The binder covered a mostly helical face of a HEAT repeat-containing protein from Jatrophihabitans. Leucines, valines and alanines formed a greasy patch there, bordered by polar side chains and a short loop.

Target: MSLTLPVSATSELVRFLLDRLDEDDDELRHLARDETRGAAPKERERGLRSADRLRAEIIAKRHVIGDLQQLLILRDLPSEKTVRDAATQALRALAAPYAEHRQYRTEWRAPKRR

Starting binder, a 74-residue minibinder: SWIDNLIDLLKVLKKKDPDSEALQILLRFFIRLAKTSALSDEQRSELKKVVDDFSDKDPIKDLVKELKEALKKR

Computed backbone of the complex, before any changes:
């Protein structure tokens, strides 16, 4: 099983991840509003802070995915295969929570270890 | 975990390709990650050990300094 994906396949994986993160962000905003509606002020404040923390993690994941994509764009590196394999495996791992999504592709599944 | 694999990649690049653009990108990646809650205490400790062995030379000098600072914050 190859650890690498073709360039076009990795572009599709990045797009899939970014779309899923957009959906998670939207769902998080709706859940935070629903959970805080009618709640006591202190309880509402706690819920909004928890949602803000989770949204900050989504934003960080978007940046991390961008960095991984930059690693995949590099050409003519002495360790190009190692870099591409590691970045691809990181992207596969980030996609694993979404493996039941109808747009998920089985070729994105992380290969079994050795 | 995928984070552990990238820490191992950092070790490989330090040894084989210390002047590469890939090393600079990977250092920036860990700077961003260290500012989140994504790194476990064990991963933060391992990353600090790896970074402490880096030289203070261009082109990575500023990135190494920034990563060390990010790892001190909780």
């Amino acid at each position: 099983m190859s650890l690498t994906l073709p360039v076009s396949a990795t572009s599709e994986l990045v797009r899939f991840l970014l779309d899923r993160l957009d959906e998670d962000d939207d769902e998080l905003r709706h859940l935070a509003r629903d959970e805080t509606r009618g709640a006591a002020p202190k309880e509402r404040e706690r819920g909004l802070r928890s949602a803000d923390r989770l949204r900050a993690e989504i934003i960080a994941k978007r940046h991390v995915i961008g960095d991984l994509q930059q690693l995949l764009i590099l050409r003519d590196l002495p360790s190009e295969k190692t870099v591409r394999d590691a970045a691809t495996q990181a992207l596969r791992a980030l996609a694993a929570p979404y493996a039941e999504h109808r747009q998920y592709r089985t070729e994105w599944r992380a290969p079994k270890r050795r | 975990s995928w984070i552990d694999n990238l820490i191992d990649l950092l070790k490989v690049l330090k040894k084989k390709d210390p002047d590469s653009e890939a090393l600079q990108i990977l250092l920036r990646f860990f700077i961003r990650l260290a500012k989140t809650s994504a790194l476990s205490d064990e991963q933060r400790s391992e990353l600090k050990k790896v970074v402490d062995d880096f030289s203070d030379k261009d082109p990575i000098k500023d990135l190494v300094k920034e990563l060390k600072e990010a790892l001190k914050k909780r």

All structures and outcomes were computed, with binding judged by scoring models of the complex. Each mutant was built on and compared with the template, the best design so far. Residues discussed here belong to the binder up to position 50 and to the target beyond it.

## Helix 1 and its loop

Leu6→Lys + Asp17→Glu ranked far lower than the starting design. Leu6 had rested on target Ala86, while Asp17 met Pro78 and hydrogen-bonded to the Ser79 backbone. The mutant could not be placed reliably, perhaps because lysine brought charge into a nonpolar patch.

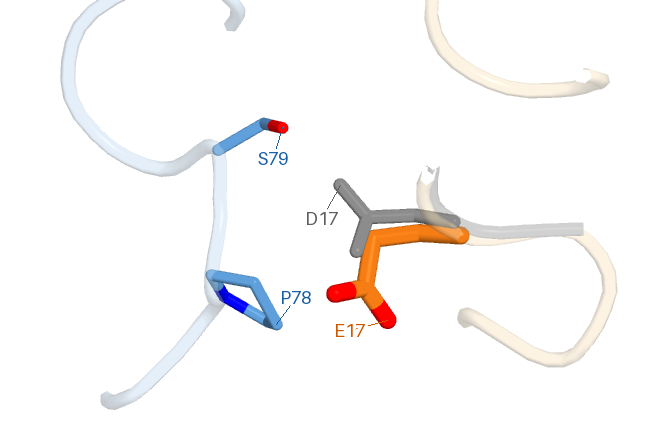
Asp17→Glu is overlaid on the earlier pose near Pro78 and Ser79, with the old side chain gray, the new one orange and target residues blue. The close-ups each come from a single predicted structure, whose polar contacts are dashed; the text counts only contacts that most of the models share.

## The start of helix 1

Trp2→Tyr + Asn5→Ile outperformed the template in silico by a wide margin. Tyrosine kept tryptophan's contacts with target Val64, Ala90 and Leu94, trading Ala93 for Lys61. Asn5 had lacked a steady partner, whereas isoleucine covered Ala86, Gln89 and Ala90, plausibly burying more nonpolar surface. Both swaps were carried forward.

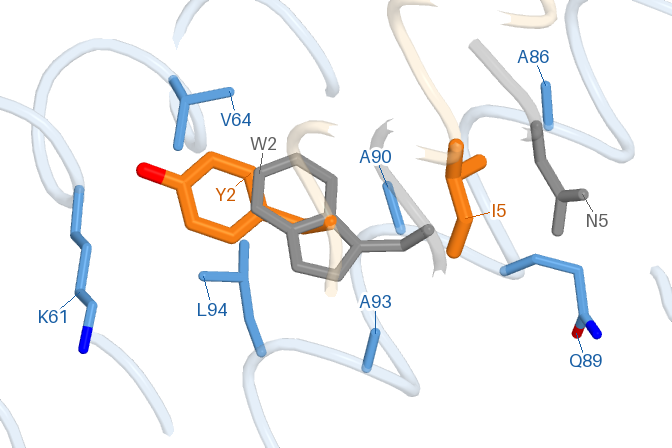
Trp2→Tyr + Asn5→Ile is shown with target Lys61, Val64, Ala86, Gln89, Ala90, Ala93 and Leu94.

## Two serines

Ser1→Trp + Ser37→Tyr was markedly inferior by the score. The serines, both outside the helices, had only grazed the target, and neither ring found a lasting partner. Binder Ile5 lost Ala90 and Ile25 lost Asp67, though the contacts hardly explained so large a drop.

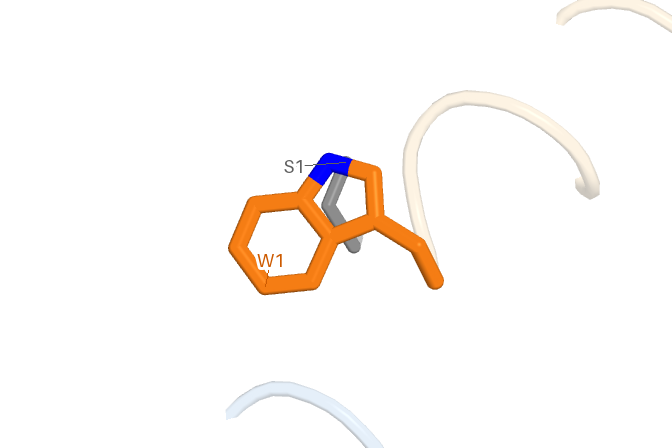
Ser1→Trp is shown with no target residue close enough to draw.

## Positions 13 and 29

Leu13→Phe + Phe29→Arg ranked level with the template, which stayed. Position 13 still met target Val83. On helix 2, Arg29 kept Val64, added His63 and formed a salt bridge with Asp67, while binder Arg32 lost its own. The bridge seemed simply to have changed hands.

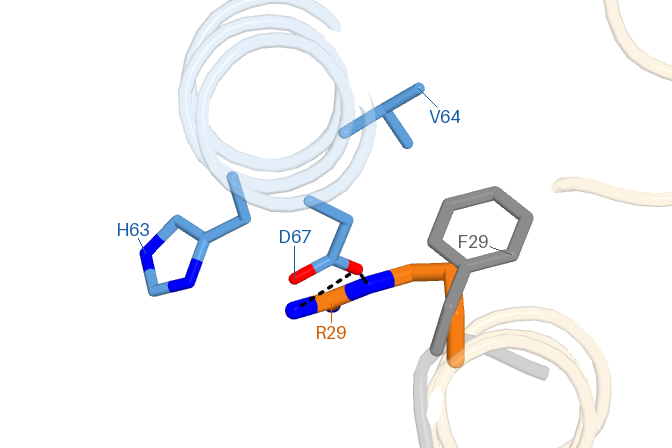
Phe29→Arg is shown beside target His63, Val64 and Asp67.

## Across helices 1 and 2

Leu13→Tyr + Glu21→Val + Ala22→Trp was expected to reduce affinity sharply. Tyr13 stayed on target Val83, but position 21 lost Leu74, and position 22 left Val83 for Leu68 and Leu71. The binder shifted, suggesting that tryptophan overfilled alanine's space.

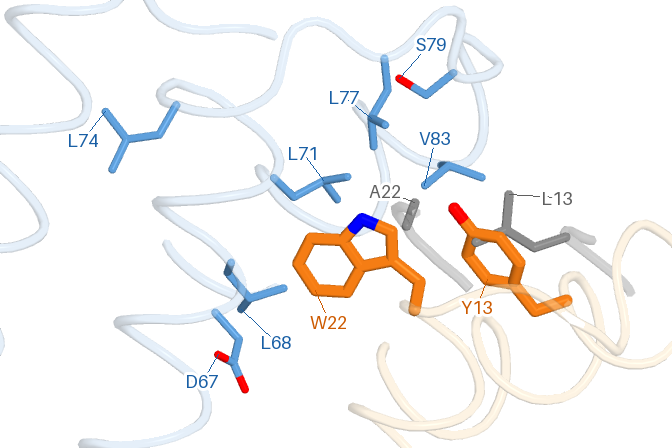
Ala22→Trp + Leu13→Tyr is shown with target residues including Leu68, Leu71 and Val83.

## The middle of helix 2

Ile25→Leu + Phe29→Ile ranked higher and became the template. Leu25 added target Gln70 to Asp67 and Leu71, and Ile29 added Asp67 to Val64. Binder Leu33 also reached Val64, so losing the ring may have let the helix settle more snugly.

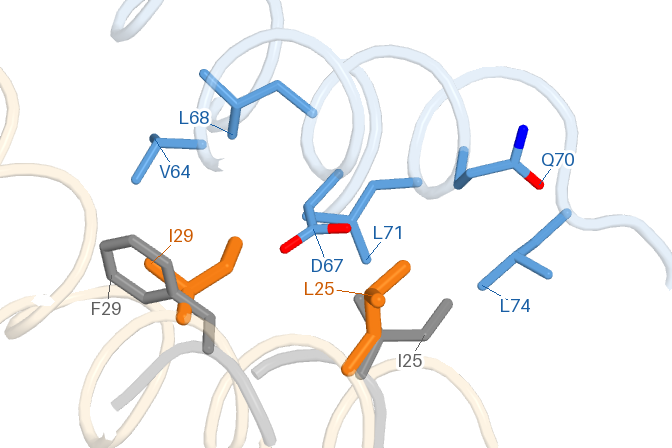
Ile25→Leu + Phe29→Ile is shown with target Val64, Asp67, Leu68, Gln70, Leu71 and Leu74.

## Positions 9, 25 and 29

Leu9→Tyr + Leu25→Ser + Ile29→His underperformed heavily in silico. On helix 1, position 9 abandoned target Thr82 and Val83 for Leu68, Leu71 and Ala87, keeping Ala86. Ser25 lost Gln70 and Leu71, and His29 exchanged Asp67 for Ala60. The pose moved, possibly because a ring and a cavity had reshaped the binding face.

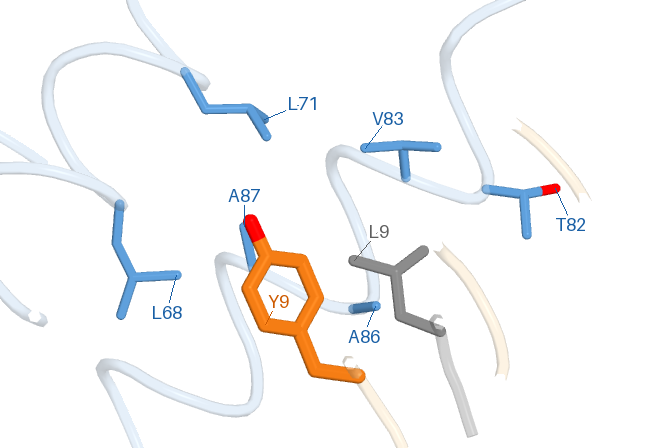
Leu9→Tyr is shown among target Leu68, Leu71, Thr82, Val83, Ala86 and Ala87.

## Helices 2 and 3

Ile29→Phe + Val50→Ala was inferior by the score. Phenylalanine touched target Val64 and Asp67 as isoleucine had, but binder Leu25 lost Asp67. Position 50 had no steady target contact either way. The ring may have fitted less well, or alanine may have loosened the binder's fold.

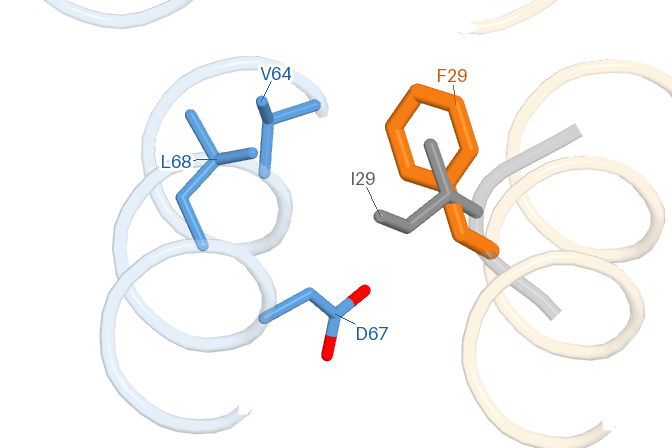
Ile29→Phe is shown against target Val64, Asp67 and Leu68.

## Positions 9, 25 and 32

With Leu9→Tyr + Leu25→His + Arg32→Thr, the design ranked much lower. Position 9 again lost target Val83, and Thr32 met Ala60 instead of His63. His25 kept Gln70 and Leu71 and hydrogen-bonded to Asp67, apparently too little to offset the altered packing.

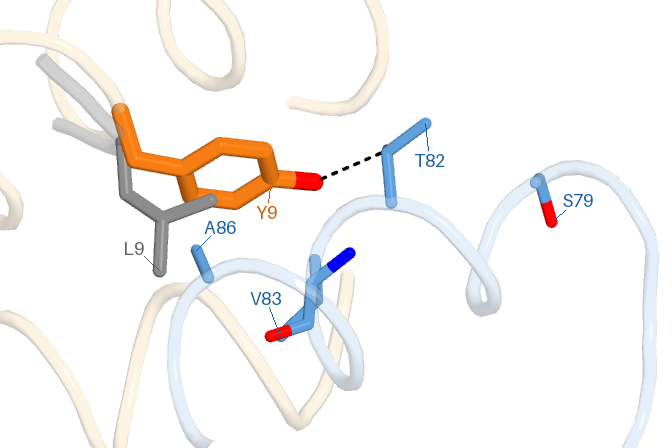
Leu9→Tyr is shown near target Ser79, Thr82, Val83 and Ala86.

## Helix 2 and the following loop

Glu21→Lys + Leu25→Ile + Ala38→Met was expected to enhance affinity, and all three were kept. Positions 21 and 25 retained their partners. Ala38 had just brushed target Glu57, whereas methionine lay against Glu57 and Lys61, and binder Thr36 gained Ala60. This broader footprint was a plausible cause, although no swap was tested alone.

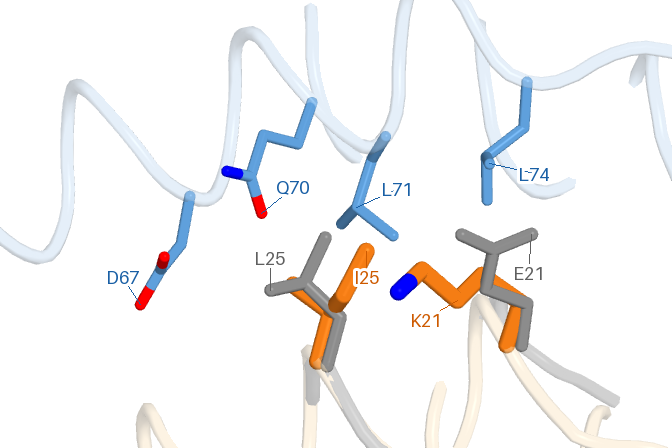
Leu25→Ile + Glu21→Lys is shown with target Asp67, Gln70, Leu71 and Leu74.

## Positions 5 and 21

Ile5→Leu + Lys21→Arg was comparable by the score and was not adopted. Position 5 kept target Gln89 but lost Ala86. Arg21 stayed on Leu74 and added a hydrogen bond to the Arg75 backbone. These small changes may have cancelled out.

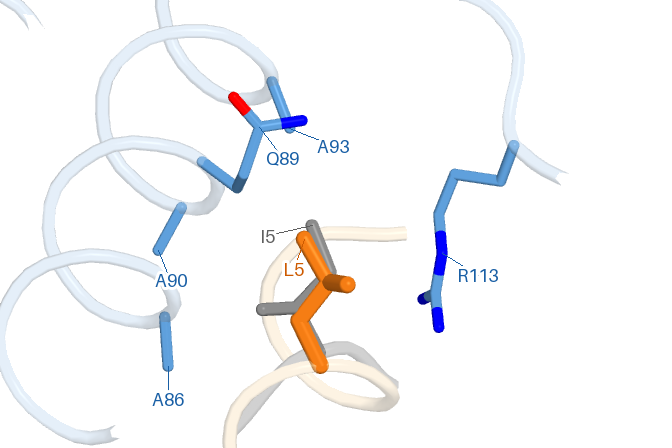
Ile5→Leu is shown near target Ala86, Gln89, Ala90 and Ala93.

## Positions 29 and 32

Ile29→His + Arg32→Tyr underperformed in silico. His29 added target His63 and a hydrogen bond to Asp67, while Tyr32 kept Ala60 and His63. However, binder Leu6 lost Ala90, Thr36 lost Ala60 and Met38 lost Lys61, so the rings may have disturbed packing elsewhere.

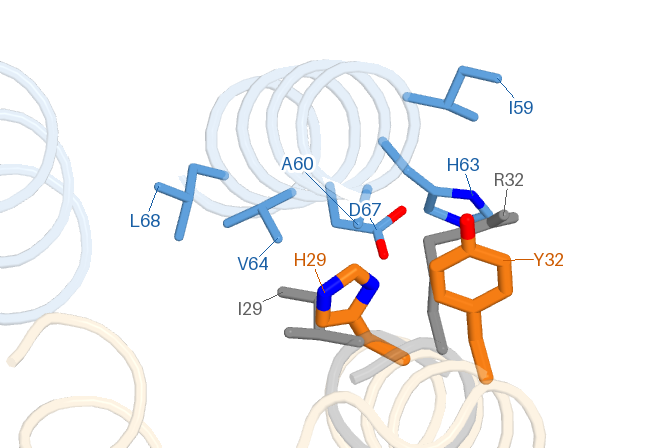
Ile29→His + Arg32→Tyr is shown with target residues including Ala60, His63, Val64 and Asp67.

## Along helix 1

A large loss of affinity was predicted for Leu6→Ala + Leu9→Tyr + Asp17→Glu. Position 6 gave up target Leu68 and Ala90, and position 9 once more lost Val83. Glu17 gained hydrogen bonds to Ser79, which apparently could not replace that nonpolar contact.

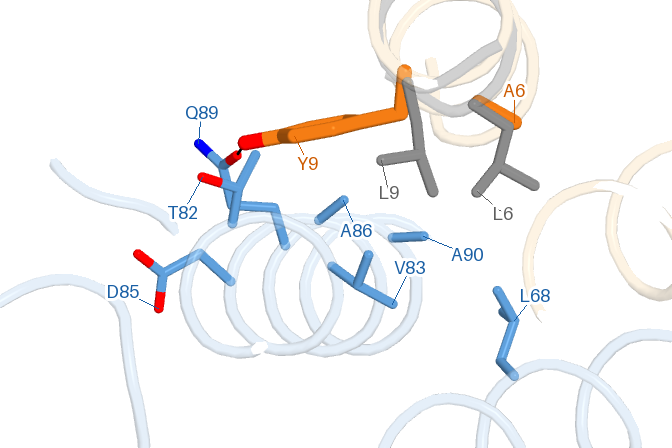
Leu9→Tyr + Leu6→Ala is shown with target residues including Leu68, Val83, Ala86 and Ala90.

## Positions 12, 25 and 38

Val12→Lys + Ile25→Glu + Met38→Phe ranked lower. Position 12 only skimmed target Thr82 either way, and Phe38 added Ala60 to Glu57 and Lys61. Glu25 lost Asp67 and Gln70 and scarcely reached Leu71, perhaps repelled by the like charge of Asp67.

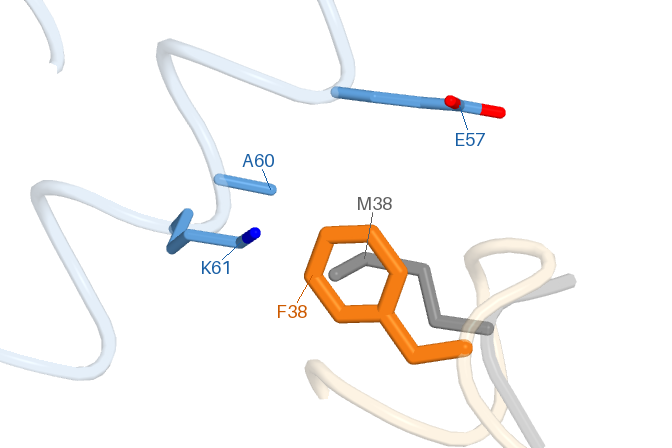
Met38→Phe is shown beside target Glu57, Ala60 and Lys61.

## Two leucines

Leu9→Val + Leu13→Phe performed on a par with the template in silico and did not replace it. Unlike tyrosine, valine preserved leucine's contacts with target Thr82, Val83 and Ala86. Phe13 added Ser79 to Val83, while binder Asp17 lost Pro78, seemingly an even trade.

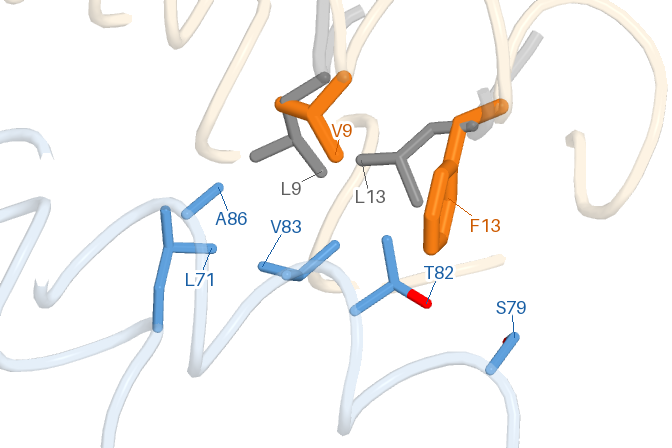
Leu9→Val + Leu13→Phe is shown with target Leu71, Ser79, Thr82, Val83 and Ala86.

## Returning to positions 5 and 21

Ile5→Val + Lys21→Tyr left predicted affinity essentially unchanged, so the template stayed. Position 5 kept target Ala86 but lost Gln89, and tyrosine lay on Leu74 as lysine had. Both positions appeared to allow some variety.

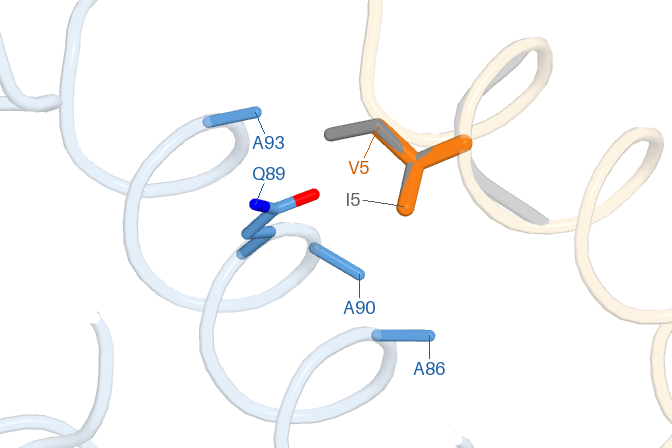
Ile5→Val is shown near target Ala86, Gln89, Ala90 and Ala93.

## The resulting design

The best design carried Trp2→Tyr + Asn5→Ile + Glu21→Lys + Phe29→Ile + Ala38→Met. It ranked far higher than the start, with a confidently modelled interface.

Final binder: SYIDILIDLLKVLKKKDPDSKALQILLRIFIRLAKTSMLSDEQRSELKKVVDDFSDKDPIKDLVKELKEALKKR

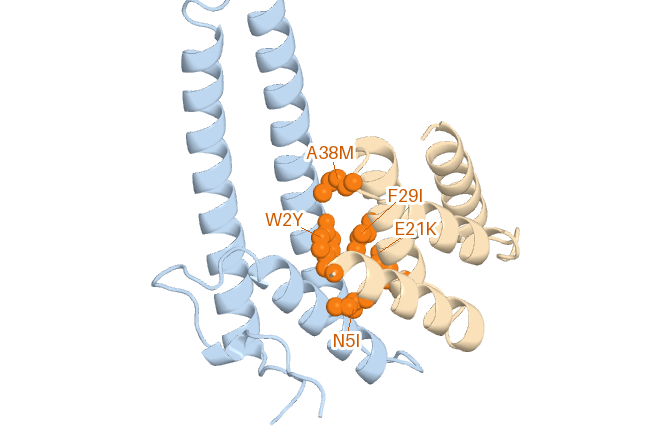
The final complex has the target in pale blue, the binder in pale orange and side chains that differ from the start as orange spheres.

## What the target wanted

The predictions favored compact nonpolar side chains at the center, though swaps always came in groups. On binder helix 1, that meant Ile5, Leu6 and Leu9 over target Leu68 and the stretch from Thr82 to Ala90, flanked by Tyr2 on Leu94 and leucine or phenylalanine at 13 on Val83. Valine was tolerated at 5 and 9.

On helix 2, they favored a small residue at 22, isoleucine or leucine at 25 against target Leu71, and isoleucine at 29 against Val64. Longer side chains suited the edges: lysine, arginine or tyrosine at 21, Arg32 on His63, and Met38 along Glu57 and Lys61.

They argued against shortening or charging position 6, tyrosine at 9, tryptophan at 22, polar residues at 25, histidine at 29, and large rings at 1 and 37. Added hydrogen bonds did not rescue designs that gave up nonpolar packing.